# Reshaping a nanobody against a small Burkholderiaceae domain

The starting design is a 121-residue nanobody that lays its CDR3 loop along an exposed strand of its target, a gamma-butyrobetaine hydroxylase-like N-terminal domain-containing protein from Burkholderiaceae. All structures and binding outcomes here are computed, with each outcome judged from a model of the complex rather than measured.

Target sequence: MTTPDRIELDHRAGTLSLVWADKAPQRISYATLRRECPCAQCRRLRIDGAKVPVVEGVFITHAEPMGYGVQLVFSDQHARGIFPWRYFDELALVDGPTRLLM

Starting nanobody: QVQLQESGGGLVQPGGSLRLSCAASGRTDGILDASWFRQAPGKEREFVATAIWSSGSTFYADSVQGRFTVSRDNAKNTVYLQMNSLKPEDTAVYYCAIIRRISPYRIEWYWGQGTQVTVSS

Predicted structure:
């Protein structure tokens, strides 16, 4: 099972949280979500080694679930990304405890 | 609280049709979309179809595109799944899910109990 039970936006913390039925809750910064947007344009930038532009203070203005994932609309008007539920597993690896590697 | 009641499952021959219904009652304000998922024995639950409440837009899994149609009746708070050209691989328990916006900052999922669809070869 890959869908959440709940999504929460916390504009003060700048995070989106997902409560999953069968795994640990997940909390991801808006900046990480914007940087890791899976749309074709953003993927192209990352593959080419270019920097995905992330405005300081970016937040999610709208979350639209669509069965297989969620469309996230950002405050910089970027709305192209639909995040499949399984993609959040990949985001946990990026946004998780990687401090030991730094 | 939202209560979801699925109905319309059953046994059907390959090539046949079934129409599933999911009626929502209780707290039905703030519905964002309604979706169908299915789970075959020994497999993970998978997405089938979704209807966006505000726009009426629909989305389908590749495996059912062109054969299944999701629709809604807002007056009855009911969503339907018309399943045509059924195949043995469509055999599963079908679940209705409704997604509600609780507040500007919170979205929640609600699930039915499921209805069995069996396509015998």
């Amino acid at each position: 099972m890959t869908t959440p039970d709940r999504i929460e936006l916390d504009h003060r913390a700048g995070t989106l949280s997902l409560v999953w039925a069968d795994k640990a809750p997940q909390r991801i910064s808006y900046a990480t979500l914007r940087r890791e947007c899976p749309c074709a344009q953003c993927r192209r930038l990352r593959i080419d080694g270019a920097k995905v532009p992330v405005v300081e203070g970016v937040f999610i203005t709208h979350a639209e679930p669509m069965g297989y994932g969620v469309q996230l609309v950002f405050s910089d008007q970027h709305a192209r990304g639909i995040f499949p539920w399984r993609y959040f597993d990949e985001l946990a690896l990026v946004d998780g405890p990687t401090r030991l590697l730094m | 609280q939202v209560q979801l009641q699925e109905s319309g499952g059953g046994l059907v021959q390959p090539g046949g049709s079934l129409r599933l219904s999911c009626a929502a009652s209780g707290r039905t304000d703030g519905i964002l979309d309604a979706s169908w998922f299915r789970q075959a024995p020994g497999k993970e639950r998978e997405f089938v179809a979704t209807a966006i409440w505000s726009s009426g837009s629909t989305f389908y899994a590749d495996s059912v595109q062109g054969r299944f149609t999701v629709s809604r009746d807002n007056a009855k708070n009911t969503v339907y799944l018309q399943m045509n050209s059924l195949k043995p691989e469509d055999t599963a328990v079908y679940y209705c899910a409704i997604i509600r916006r609780i507040s500007p900052y919170r979205i929640e999922w609600y699930w039915g109990q499921g209805t069995q669809v069996t396509v015998s070869s």

Residues are numbered sequentially along each chain, not by an antibody scheme. In CDR3, the binder's Tyr105, Ile107 and Trp109 form backbone hydrogen bonds with the target's Leu9, Ile7 and Asp5, much as neighbouring strands do in a sheet. Next door lies a second stretch of the target, from Ala63 to Tyr68. The binder's Leu32 and Ile99 rest on its Pro65, while Phe47, Thr50, Ile52 and Phe59 cover the loop from Met66 to Tyr68.

## 1. What do Ser55 to Thr and Trp109 to Phe do?

Together, these replacements are expected to make little difference to binding. Position 55, in CDR2, has no lasting contact with the target as either residue. At 109, Phe keeps the backbone bond to the target's Asp5 and still touches Pro4, Ile7 and Trp85, but it loses Trp's reach to Arg6 and Pro65. The binder's Trp111 meanwhile settles against the target's Thr3.

A smaller aromatic ring seems able to serve this largely hydrophobic site. The starting design remains the best design so far.

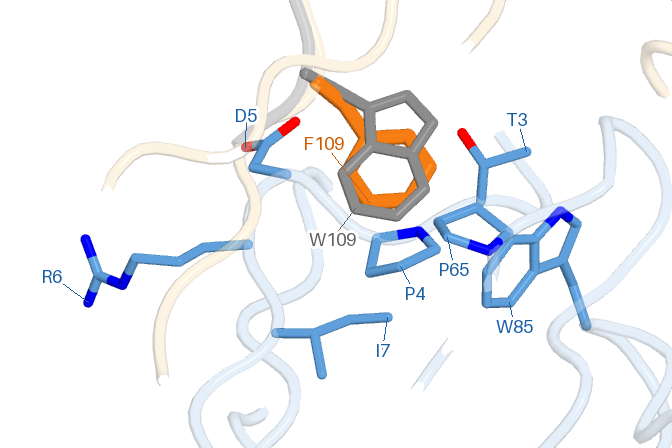
Trp109 to Phe beside the target's Pro4, Ile7 and Trp85, with the old side chain in gray, the new one in orange and target residues in blue. Throughout, dashed lines are the polar contacts of just the one model drawn; the discussion ignores those that don't recur across predictions.

## 2. How does Thr50 to Val fare?

This replacement is computed to be unfavorable. Thr50, in CDR2, lies against the target's Met66 and Gly67, whereas Val touches only Gly67. A new hydrogen bond from the binder's Glu44 to the backbone of the target's Met1 does not make up the difference.

Val is nearly the same shape as Thr, with a methyl in place of the hydroxyl. That polar group may help the residue sit properly against the loop, so Thr stays.

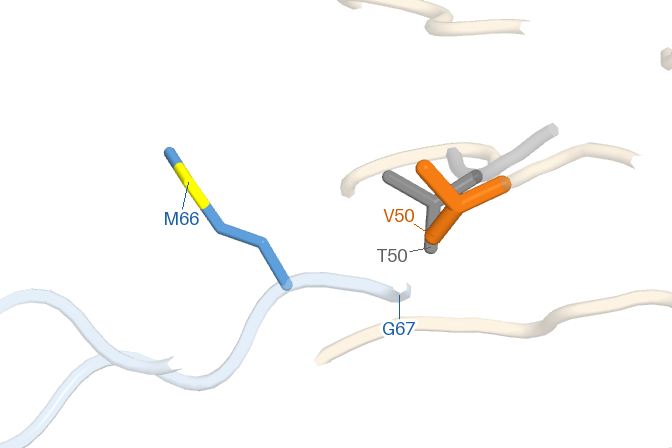
Thr50 to Val next to the target's Met66 and Gly67.

## 3. What comes of Arg106 to Asn with Trp109 to Pro?

The pair is expected to hurt badly, and the mutant cannot be placed on the target with any confidence. In the starting design, Arg106 forms a salt bridge with the target's Glu8, while Trp109 covers the patch around Ile7 and Trp85.

Asn cannot form that salt bridge. Pro has neither an aromatic ring nor a backbone NH, which makes it a poor candidate for strand pairing. Either change could contribute, and neither is kept.

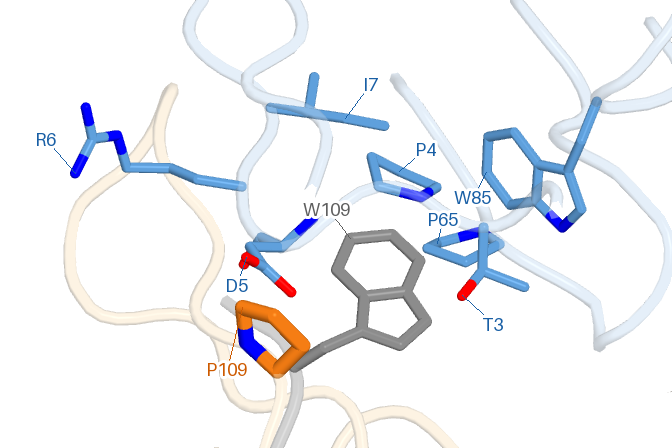
Trp109 to Pro, laid onto the earlier design's pose, with the target's Asp5, Ile7 and Trp85.

## 4. What about Asp33 to Ser with Trp109 to Phe?

This combination is expected to help. Asp33, in CDR1, only grazes the target's Pro65, Met66 and Gly67, but Ser forms a hydrogen bond to the backbone of Pro65. Phe109 makes the same contacts as in the first mutant.

A small neutral hydroxyl plausibly suits this spot better than a carboxylate, which is costly to shield from water without a positive partner. Neither replacement is tested alone, however, so the gain belongs to the pair. Both are carried forward in the best design so far.

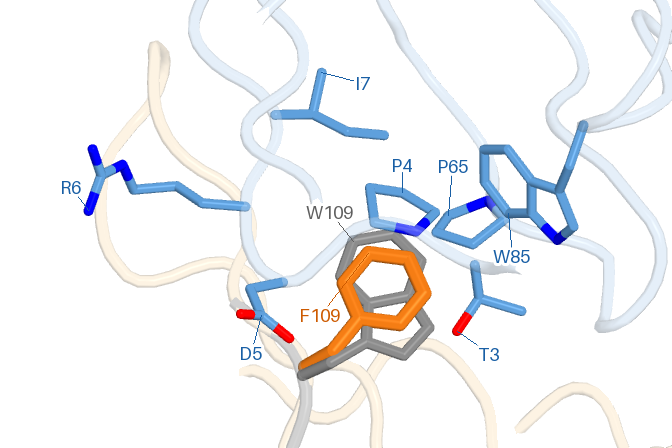
Trp109 to Phe among the target's Pro4, Asp5, Ile7 and Trp85.

## 5. Does Tyr105 to Met change anything?

Predicted binding stays about level with Met at 105. Like Tyr, it bonds through its backbone to the target's Leu9 and lays its side chain against Leu9 and His11. A flexible nonpolar chain apparently does as well as a ring at this end of the paired strand. With nothing gained, Tyr remains.

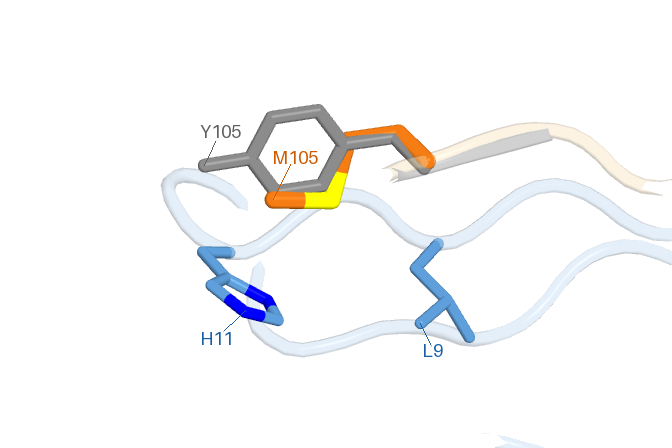
Tyr105 to Met alongside the target's Leu9 and His11.

## 6. How do Arg106 to Asn and Phe109 to Pro play out?

These replacements are computed to be strongly unfavorable, and no reliable binding arrangement emerges. They remove the Arg that pairs with the target's Glu8 and the ring that contacts Pro4, Ile7 and Trp85.

The result echoes the third mutant, now with Ser33 present. Proline's disruption of the backbone pairing at the target's Asp5 is a reasonable suspect, but the two changes again arrive together. Both are dropped.

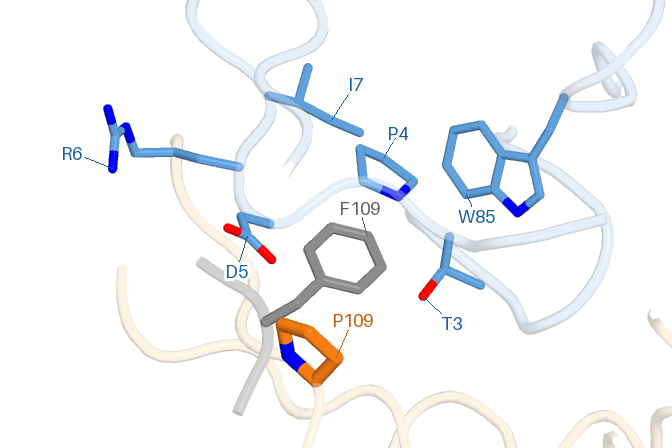
Phe109 to Pro near the target's Asp5, Ile7 and Trp85.

## 7. What is the effect of Ile107 to Val?

Val at 107 is expected to hurt a great deal, leaving the nanobody without a dependable position on the target. Ile107 sits in the middle of the paired strand, bonding to the backbone of the target's Ile7 while its side chain reaches Ala63 and Pro65.

Val is also branched and comfortable in strands, but it is one carbon shorter. That extra reach probably lets Ile tie the two stretches of the target site together. Ile stays.

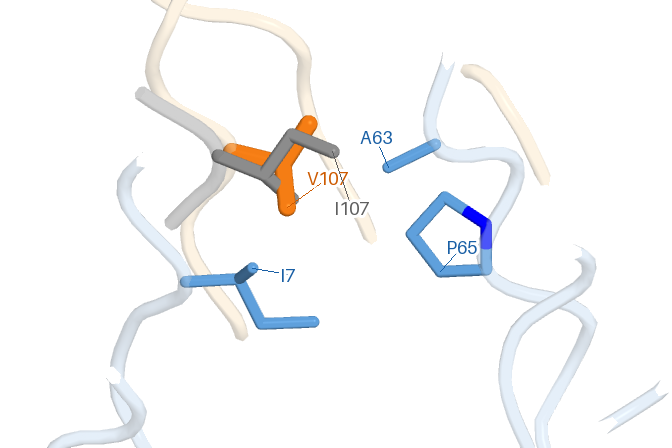
Ile107 to Val with the target's Ile7, Ala63 and Pro65.

## 8. Where does Phe109 to Tyr lead?

The replacement is computed to be highly unfavorable, and the model no longer settles on a trustworthy complex. Phe109 contacts the target's Pro4, Asp5, Ile7 and Trp85, and Tyr adds only a hydroxyl to the tip of that ring.

Bulk alone is an unlikely explanation, since the larger Trp fits here. More likely, the hydroxyl points into a place with no room or no hydrogen-bonding partner for it. Phe is retained.

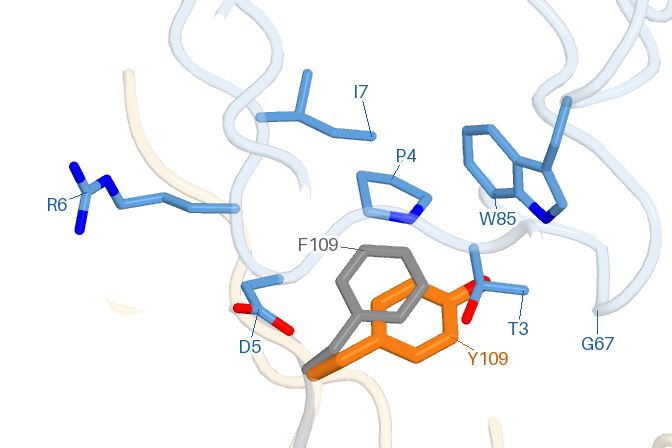
Phe109 to Tyr beside the target's Pro4, Ile7, Gly67 and Trp85.

## 9. What happens with Ile99 to Arg and Arg101 to Ser?

Together they are expected to hurt severely, and the mutant's placement becomes uncertain. Before the change, Ile99 rests on the target's Pro65, and Arg101 donates a hydrogen bond to the backbone of Ala63.

Arg at 99 would bring a long, charged chain to a nonpolar contact, while Ser at 101 may be too short to reach Ala63. Their separate effects are unknown, and neither is adopted.

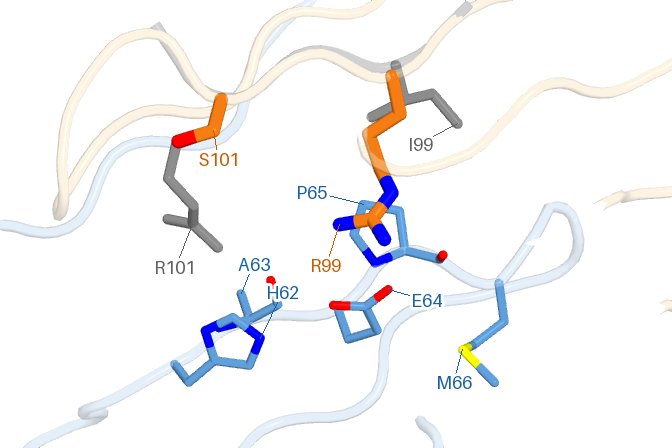
Ile99 to Arg and Arg101 to Ser, laid onto the earlier design's pose, near the target's Ala63, Glu64 and Pro65.

## 10. How does the design respond to Arg100 to Ile?

This replacement is computed to be favorable. Neither residue makes steady contact with the target from this CDR3 position, so direct contacts do not explain the gain. Elsewhere, the binder's Glu108 gains a salt bridge with the target's Arg6.

The effect may be indirect: Ile could steady the loop, or removing a positive charge could free Glu108 to pair with the target. Ile100 joins the best design so far.

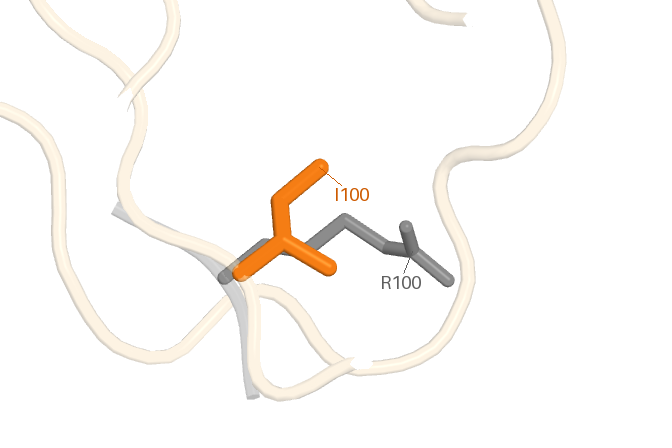
Arg100 to Ile, with no target residue close enough to be drawn.

## 11. What follows from Tyr105 to Trp and Ile107 to Glu?

The computed effect is very unfavorable, with no credible docked arrangement. Tyr105 had been touching the target's Leu9 and His11, and Ile107 its Pro65, with both backbones paired to the target strand.

Glu puts a charge where even Val is poorly tolerated, which could be enough to explain the result. The bulkier Trp may also interfere, and this mutant cannot separate the two. Both are discarded.

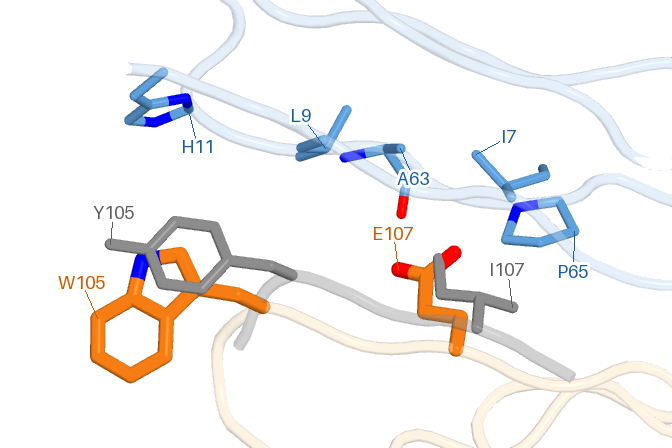
Tyr105 to Trp and Ile107 to Glu, laid onto the earlier design's pose, with the target's Ile7, Leu9, His11 and Pro65.

## 12. Does Leu32 to Val make a difference?

Val at 32 is expected to be roughly neutral. This CDR1 residue stays against the target's Pro65 in either form, suggesting that the contact tolerates a somewhat smaller nonpolar group. The binder's Arg101 also picks up a salt bridge with the target's Glu64, without a clear overall benefit. Leu stays in place.

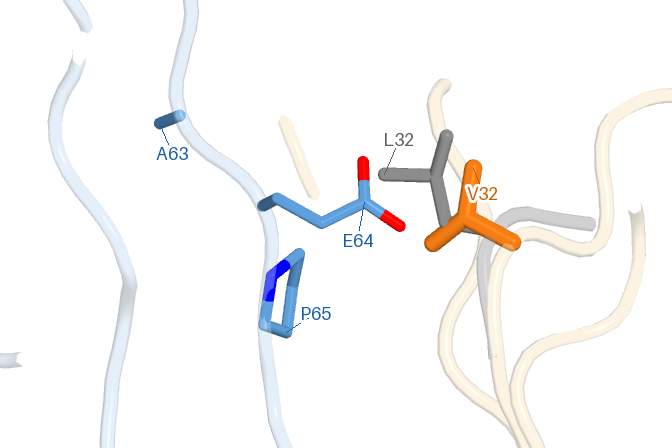
Leu32 to Val near the target's Ala63, Glu64 and Pro65.

## 13. How do Arg101 to Trp and Ile107 to Val fare?

This mutant is expected to hurt binding substantially. Trp101 lies against the target's His62 and Ala63 but gives up Arg's hydrogen bond to the Ala63 backbone. Val107 keeps its backbone bond to Ile7 and loses touch with Pro65, while the binder's Tyr105 loses its side-chain contact with Leu9.

The missing Pro65 contact fits the idea that Val is too short. Since Val alone already does badly, Trp's own effect is unclear, beyond its failure to rescue the design. Neither is kept.

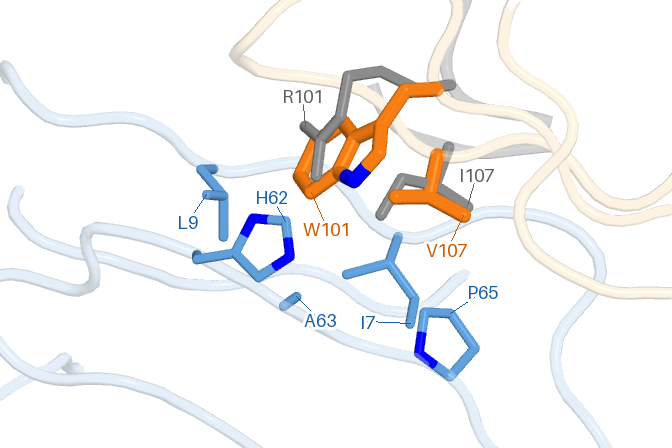
Ile107 to Val and Arg101 to Trp, with the target's Ile7, Leu9, His62, Ala63 and Pro65.

## 14. What do Phe59 to Tyr and Tyr105 to Ala do?

The pair is computed to leave binding much as it was. In CDR2, Tyr59 keeps Phe's contact with the target's Met66 but not with Tyr68. Ala105 gives up the side-chain contacts with Leu9 and His11 while preserving the backbone bond to Leu9.

Taken with the Met mutant, this suggests that position 105 contributes mainly through its backbone. The best design so far is unchanged.

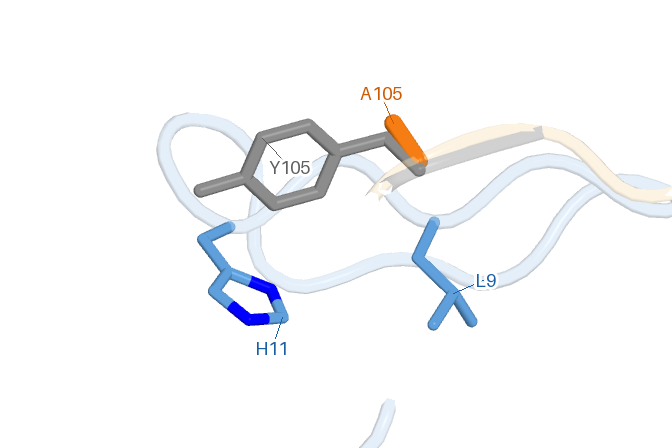
Tyr105 to Ala beside the target's Leu9 and His11.

## 15. What comes of Ile99 to Ala with Arg106 to Ile?

These two replacements are expected to help. Ala99 still touches the target's Pro65 despite its smaller size. Ile106 lies across the target's Arg6 and Glu8 as Arg did, without placing a positive charge next to Arg6. Further along, the binder's Phe109 gains contact with the target's Thr3 and Trp111 forms a hydrogen bond to it, while Glu44 loses a bond to the Met1 backbone.

Less bulk at 99 may let the surfaces settle together, and Ile may ease charge repulsion, but this mutant cannot apportion the gain. Both enter the best design so far.

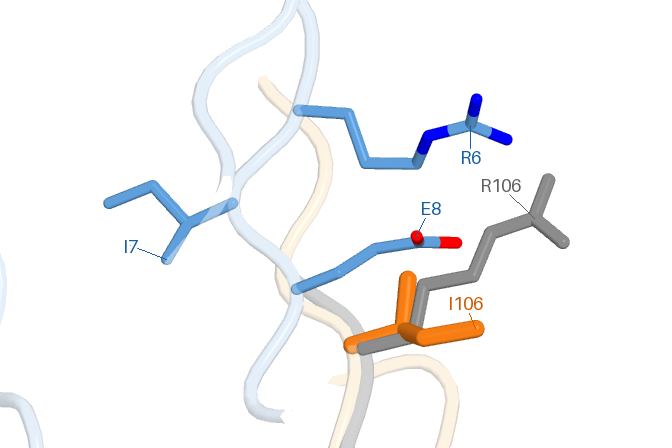
Arg106 to Ile over the target's Arg6, Ile7 and Glu8.

## 16. What is the effect of Ile106 to Arg?

Restoring Arg is expected to have little effect either way. It touches the target's Arg6 and Glu8 just as Ile does, adding a salt bridge to Glu8 along with a like charge near Arg6. The attraction and repulsion may roughly cancel.

Because this undoes only the change at 106, it points to Ala99 as the likelier source of the previous gain. Ile106 stays.

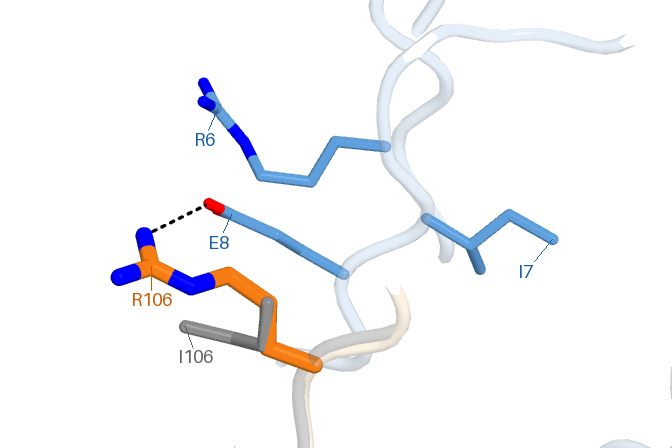
Ile106 to Arg over the target's Arg6, Ile7 and Glu8.

## What does this target want from a binder?

The best design overall is mutant 15, which is predicted to bind far better than the start and has a confidently modelled interface. It carries Asp33 to Ser, Ile99 to Ala, Arg100 to Ile, Arg106 to Ile and Trp109 to Phe.

Final nanobody: QVQLQESGGGLVQPGGSLRLSCAASGRTDGILSASWFRQAPGKEREFVATAIWSSGSTFYADSVQGRFTVSRDNAKNTVYLQMNSLKPEDTAVYYCAIAIRISPYIIEFYWGQGTQVTVSS

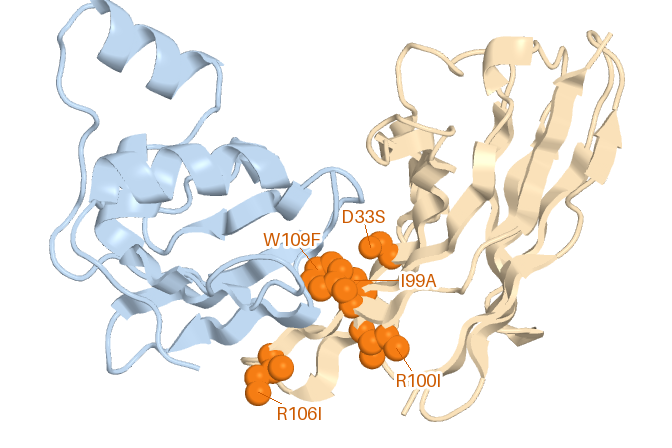
The whole final complex, with the target in pale blue, the binder in pale orange and the side chains that differ from the start as orange spheres.

The predictions favor a CDR3 that pairs its backbone with the target's Asp5, Ile7 and Leu9 through binder positions 109, 107 and 105. They call for Ile at 107, reaching to Pro65, and for Phe or Trp at 109, against Ile7 and Trp85. Position 105 is more forgiving, and 106 accepts Ile or Arg.

Around the target's Pro65, the favored binder has modest side chains: Ser33 to bond with the backbone, Ala99 for a close nonpolar contact, and Leu or Val at 32. It keeps Thr50 against Met66 and Arg101 bonded to Ala63, and prefers Ile to Arg at 100, just off the interface.

The clearest things to avoid in these models are Val at 107, Tyr at 109 and, less severely, Val at 50. Pro at 109 and a charged residue at 99 or 107 also look risky, though each appears only alongside another replacement.